# Fitting a helical minibinder to a Strongyloidea immunoglobulin domain

A phenylalanine begins a run of largely nonpolar loop residues on the target, an immunoglobulin domain protein from Strongyloidea. Together with a nearby strand and the loop leading into it, this stretch formed the site for a helical minibinder of 68 residues.

Target sequence: MRSYFPARPVVSVNSSDSMSVSPSDPSLVVAAPLHVSMESTAHIICPVNGYPHPLIVWYKDGIPLETSTKVSFHKNTVEINRIEDEDAGIYRCVASNQFPIYVDGPEQEFEVKVDRQLRISG

Starting binder sequence: SPESEGPLTPKHLRHVRKALDILRRARRQGLDPREYAEPFLAGAKESPSKRYQRFLRAQLERFIAENQ

Backbone model:
């Protein structure tokens, strides 16, 4: 008999020096700023693991990001091409994989949000 | 039992819709929708409604077949 035991999304801690949990929202983690150069490509990683692999949605300053010539997605990473001043801001990934799978069970949607400020190094 | 073969409830239908949405989202992200169907099918075994179990499976398998 097959059993399903999901592993909720959790932050992958390879470095613990730069992340804190929001006091007002325990599902929100704030990561250290990422510094990138003008005209480079920024690689912003959503540092989460889980089983099944979490579904990830990206936002910039609260606005959903979509694929374009400027923005591309690769698994847990969003790439922002040809960095300009307008690309600075707060990038959020929202990761989820523990969907409410029981009709009569608790209505829980487990998600983790990670915020990272993108700063352009001058 | 009467629960086993009773009509699908609005909760049943909402869960089927949610499961299909998850499969659609997984497909859009290049992930295997079959992997995401398995948790819902496993969870459905906890329902006393055999009708719901059959309906959910049929819906998820149809999605997977149509989107290969």

All structures and effects on binding described here were computed by a predictive model, and none was measured. Each mutation was made in the binder and judged against the running best, initially the starting design.

## Round 1: Y to F at position 36

There was reason to expect that Y to F at position 36, in helix 2, made binding weaker. The tyrosine had rested against the target's P52, L55 and F99 and hydrogen-bonded to the backbone of its H53. Phenylalanine keeps the ring but lacks the hydroxyl, and the variant could not be placed reliably, suggesting that this bond helped to position the helix.

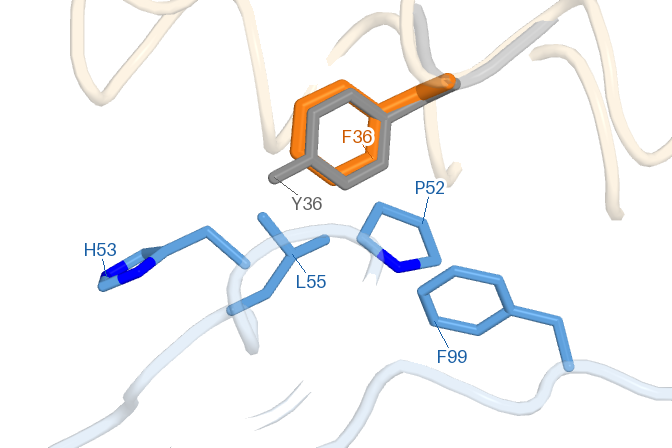
Y to F at position 36, overlaid on the earlier pose, with the old side chain gray, the new one orange and target P52, H53, L55 and F99 blue. Dashes in these pictures mark polar contacts in a single prediction; the text goes by what most predictions agree on, which may be fewer bonds.

## Round 2: K to F at position 18

For K to F at position 18, in helix 1, the model indicated impaired binding. The lysine had only grazed target P100, and the variant had no dependable placement, so the contacts did not explain the loss. A bulky ring may have been ill suited to the rim of the interface.

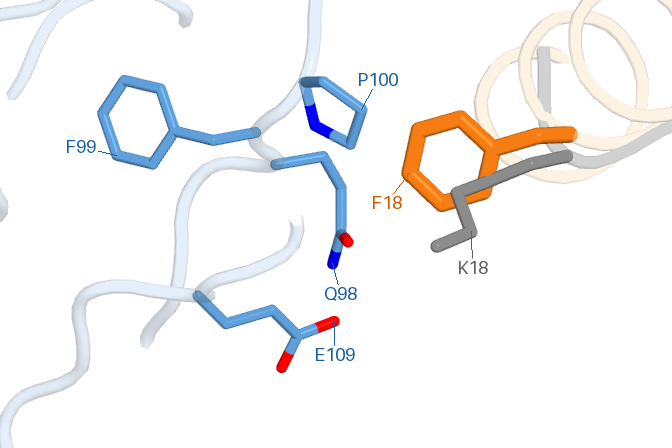
K to F at position 18, with target Q98, F99, P100 and E109.

## Round 3: F to M at position 40

The predicted outcome of F to M at position 40, in helix 2, was a loss of binding. The phenylalanine had lain against target F99 and I101, whereas with methionine the binder's position was uncertain. Both residues are hydrophobic, so the flat, rigid shape of the ring probably mattered.

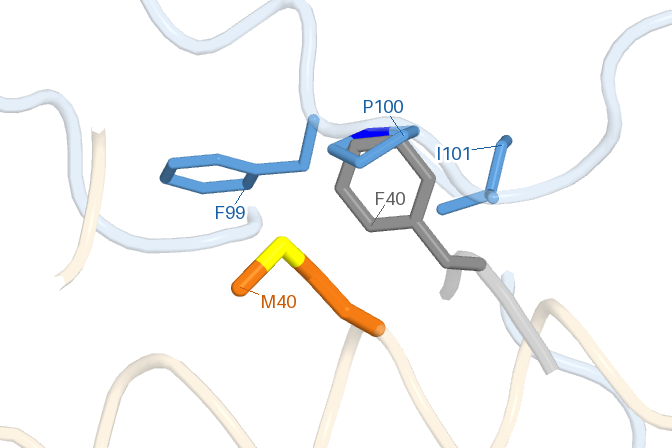
F to M at position 40, beside target F99, P100 and I101.

## Round 4: Q to P at position 29

Introducing Q to P at position 29, in helix 1, led to looser modelled binding. The glutamine had touched target L55 and hydrogen-bonded to the backbone of target I56. Proline lacks the side-chain amide and tends to disrupt helices, and either property could explain why no convincing complex emerged.

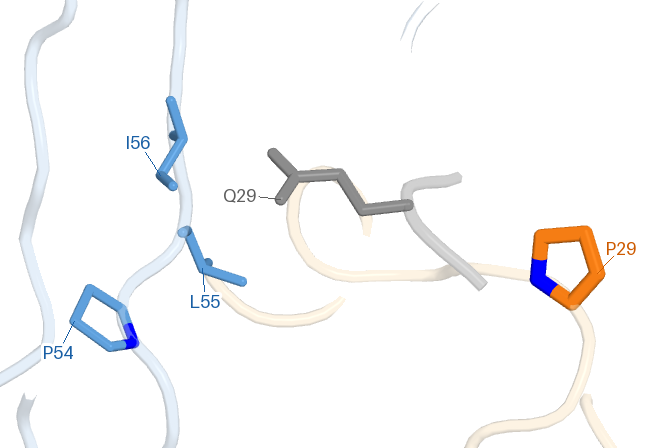
Q to P at position 29, overlaid on the earlier pose, with target P54, L55 and I56.

## Round 5: G to L at position 43

G to L at position 43, in helix 2, yielded a binder expected to grip less firmly than the running best. The glycine had made glancing contact with target I101 and Y102. Leucine may have been too large to fit beside that loop, although the variant's arrangement was too uncertain to show a clash.

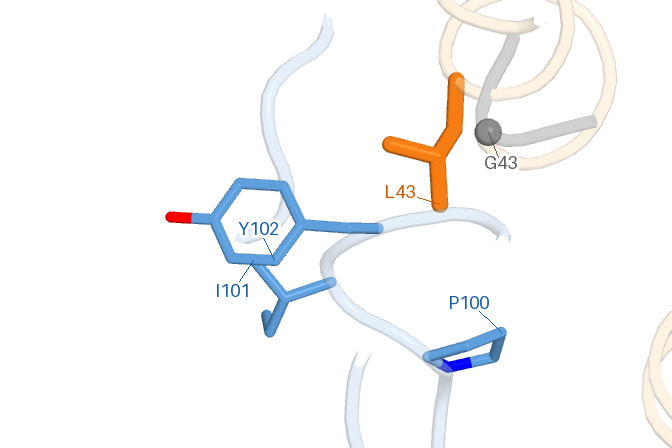
G to L at position 43, near target P100, I101 and Y102.

## Round 6: I to M at position 22

When I to M at position 22 was tried in helix 1, computed binding dropped. The isoleucine had nestled against target L55 and F99, bridging strand and loop. The model found no trustworthy fit with methionine, whose longer, more flexible chain perhaps filled this space less well.

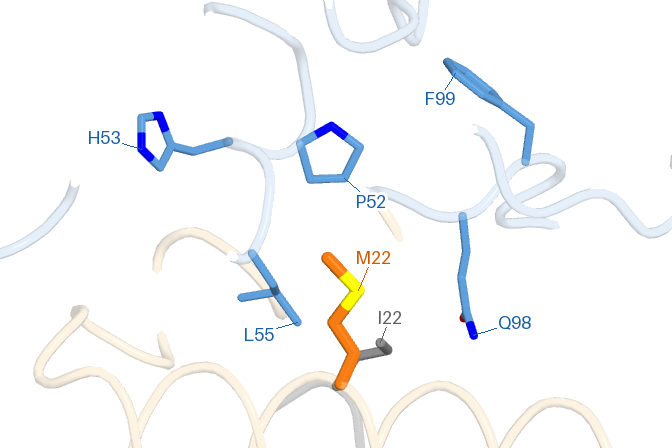
I to M at position 22, with target residues including L55 and F99.

## Round 7: F to V at position 40

F to V at position 40 gave reason to expect weaker binding. Valine is nonpolar but short, and probably could not cover target F99 and I101 as the ring had. As with methionine, the binder's placement was left in doubt.

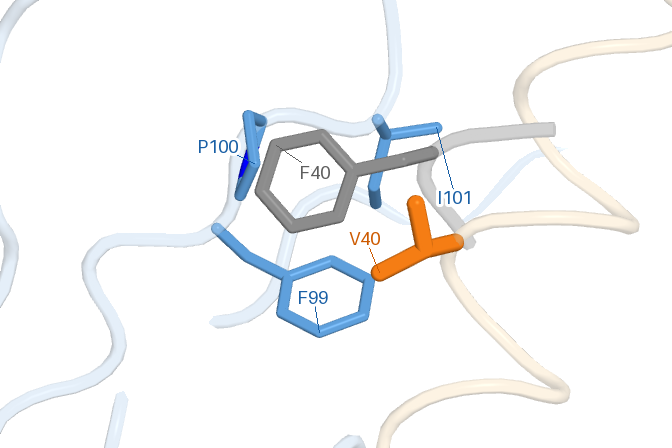
F to V at position 40, beside target F99, P100 and I101.

## Round 8: Y to E at position 36

The model's verdict on Y to E at position 36 was impaired binding. No reliable complex was obtained, but glutamate presumably gave up the ring's contacts with target P52, L55 and F99 while bringing charge to a nonpolar patch. The starting design remained the running best.

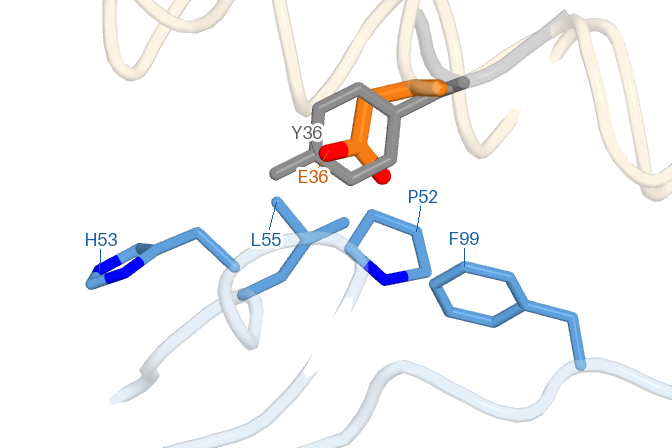
Y to E at position 36, overlaid on the earlier pose, with target P52, H53, L55 and F99.

## Round 9: P to V at position 39

The outcome of P to V at position 39, in helix 2, was a large gain in predicted binding. The proline had leaned on target Y4, whereas valine met target P52 and I101. Nearby, binder E35 gained a hydrogen bond to the backbone of target H53, binder E38 gained one to target Y51, and binder Y36 reached target N97. Binder F40 lost its contact with target F99.

Replacing proline restores a backbone NH, and the spread of changes suggested that helix 2 had settled more favorably against the site. This variant became the running best.

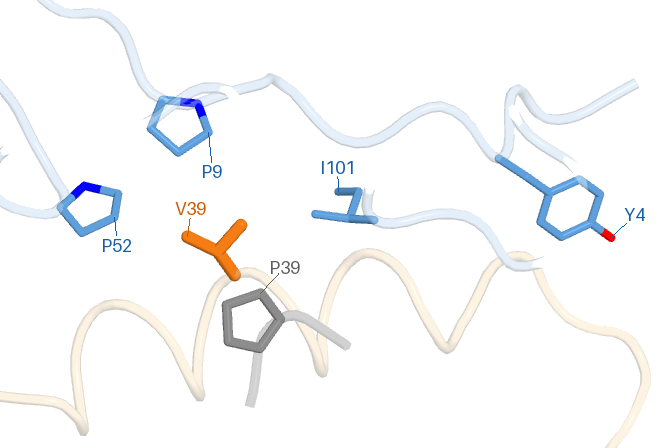
P to V at position 39, with target Y4, P9, P52 and I101.

## Round 10: L to E at position 31

Introducing L to E at position 31, in the loop between helices 1 and 2, gave much looser modelled binding. The leucine had rested against target H53 and K75. Although glutamate might seem a natural partner for that lysine, the variant had no well-defined position on the target. Perhaps the cost of stripping water from the carboxylate went unrepaid.

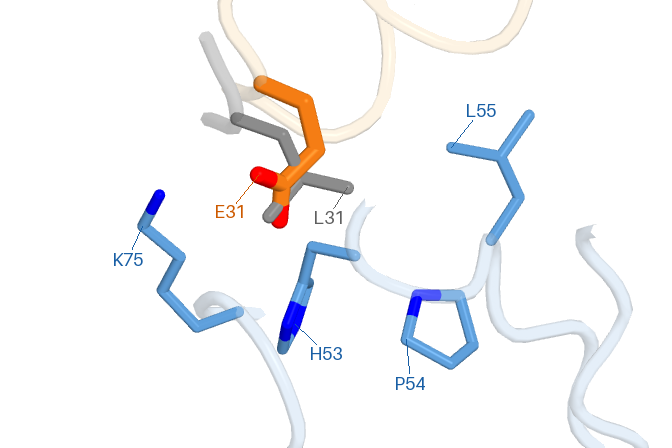
L to E at position 31, near target H53, P54, L55 and K75.

## Round 11: A to I at position 26

A to I at position 26, in helix 1, produced a binder predicted to hold the target far less firmly than the running best. Alanine had only brushed target L55. Isoleucine made fuller contact, but binder Y36 lost its own contact with that leucine, so the added bulk appeared to crowd out a more valuable interaction.

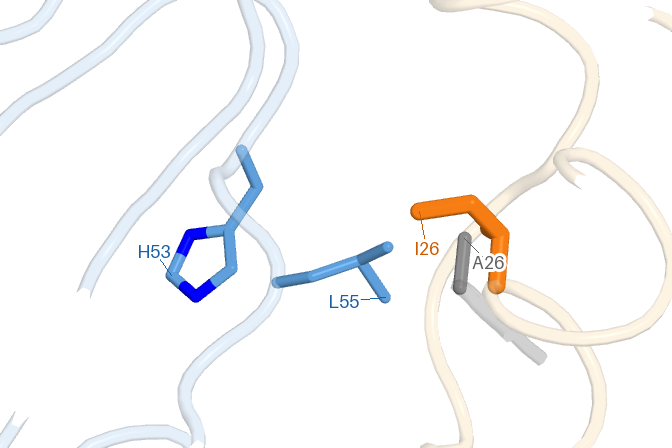
A to I at position 26, with target H53 and L55.

## Round 12: F to S at position 40

With F to S at position 40, binding fell sharply, according to the model. In the running best the ring lay against target I101, and a small, polar serine probably offered little in its place. The variant could not be positioned with any certainty.

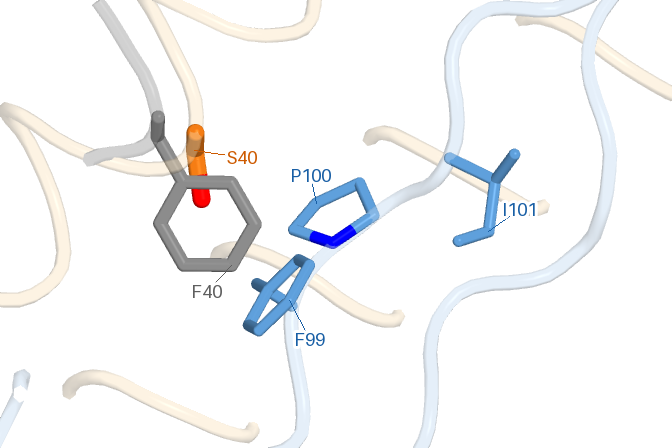
F to S at position 40, beside target F99, P100 and I101.

## Round 13: F to Y at position 40

There was reason to expect that F to Y at position 40 made binding stronger. Tyrosine met target I101 as phenylalanine had, which, given the losses with methionine, valine and serine, pointed to a preference for an aromatic ring. No new contact explained the benefit of the hydroxyl. Y40 was carried forward alongside V39 in the running best.

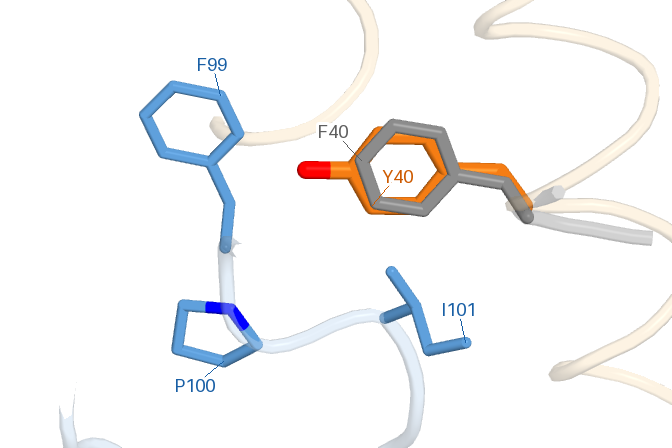
F to Y at position 40, beside target F99, P100 and I101.

## Round 14: E to R at position 46

For E to R at position 46, in helix 2, the model indicated essentially unaltered binding. Both residues lay against target Y102, although a backbone hydrogen bond to that tyrosine disappeared, as did packing between binder Y36 and target H53. The sign of the charge seemed to matter little here, and the running best kept E46.

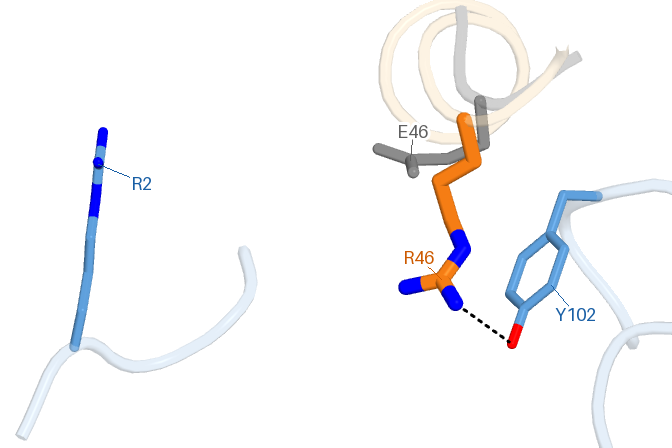
E to R at position 46, with target R2 and Y102.

## Round 15: I to E at position 22

The computed outcome of I to E at position 22 was a large loss of binding. Target L55 and F99, which the isoleucine had covered, have no side-chain groups that could satisfy a buried charge, and no credible complex emerged. Together with the methionine result, this suggested that both nonpolar character and shape counted.

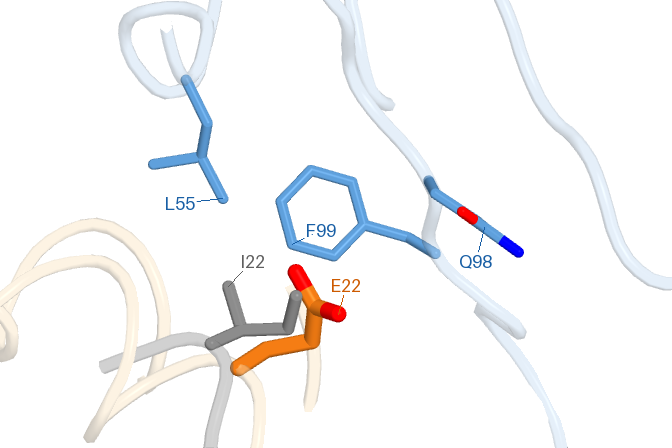
I to E at position 22, near target L55, Q98 and F99.

## Round 16: S to T at position 47

Introducing S to T at position 47, in the loop after helix 2, left predicted binding about steady. Serine had skimmed target Y102, and threonine touched target V103 just as lightly. The extra methyl group apparently had little to do at this fringe position, and the binder retained S47.

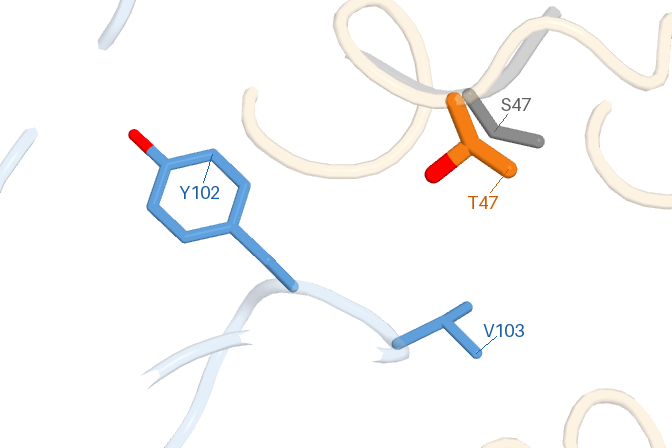
S to T at position 47, with target Y102 and V103.

## Round 17: K to F at position 11

K to F at position 11, in helix 1, yielded a binder expected to grip much less firmly than the running best. By this stage the lysine formed a salt bridge with target D104, which phenylalanine scarcely reached. Losing the charge pair was the likeliest cause, though packing between binder Y36 and target H53 also vanished. The mutation was set aside.

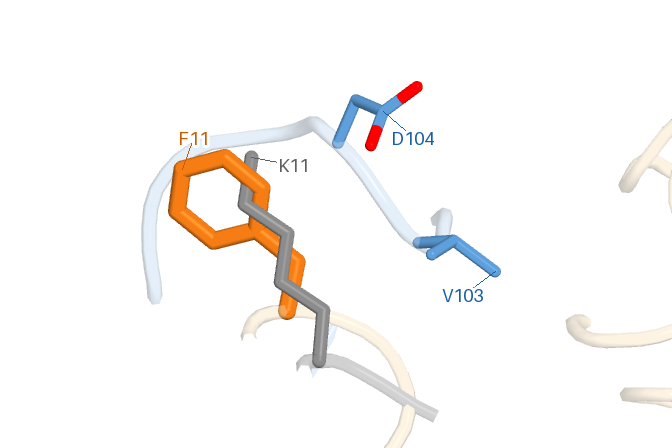
K to F at position 11, with target V103 and D104.

## Round 18: L to N at position 31

When L to N at position 31 was tried, modelled binding rose. Asparagine kept the leucine's contact with target H53 but not that with target K75. Elsewhere, binder H15 gained a hydrogen bond to the backbone of target I101, while binder Y36 stopped packing against target H53 but still bonded to its backbone.

Unlike glutamate, asparagine is neutral, and it readily adopts the backbone angles found in turns. It may therefore have helped by shaping the loop between the helices. The mutation was kept.

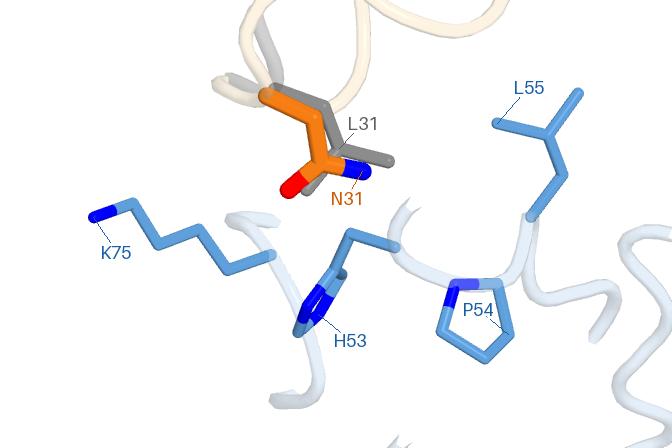
L to N at position 31, near target H53, P54, L55 and K75.

## The resulting design

The best design overall combined P to V at position 39, F to Y at position 40 and L to N at position 31. It was predicted to bind far better than the starting design, and its interface was modelled with confidence.

Final binder sequence: SPESEGPLTPKHLRHVRKALDILRRARRQGNDPREYAEVYLAGAKESPSKRYQRFLRAQLERFIAENQ

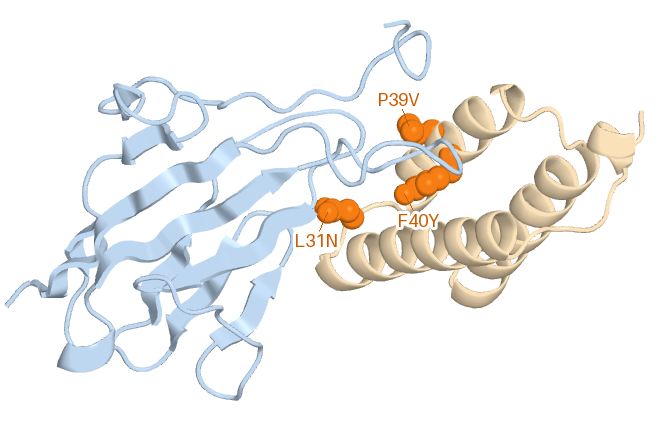
The whole final complex, with the target pale blue, the binder pale orange and the side chains that differ from the start as orange spheres.

## What this target wants from a binder

The predictions favored a closely fitted nonpolar center: a branched I22 against target L55 and F99, V39 rather than proline against target P52 and I101, and an aromatic ring at position 40, preferably tyrosine, against target I101. Binder Y36 appeared to need its hydroxyl, which bonded to the backbone of target H53, as well as its ring.

Around this center, the favored design offered polar partners. Binder Q29 and H15 bonded to the target backbone at I56 and I101, respectively, and binder E35 and E38 to the target's H53 backbone and Y51. Binder K11 and K18 paired with target D104 and E107, and a neutral asparagine suited loop position 31. Positions 46 and 47 tolerated the substitutions tried.

The predictions argued against negative charge at binder positions 22, 31 and 36, added bulk at 26 and 43, proline at 29, nonaromatic residues at 40, and phenylalanine in place of the lysines at 11 and 18.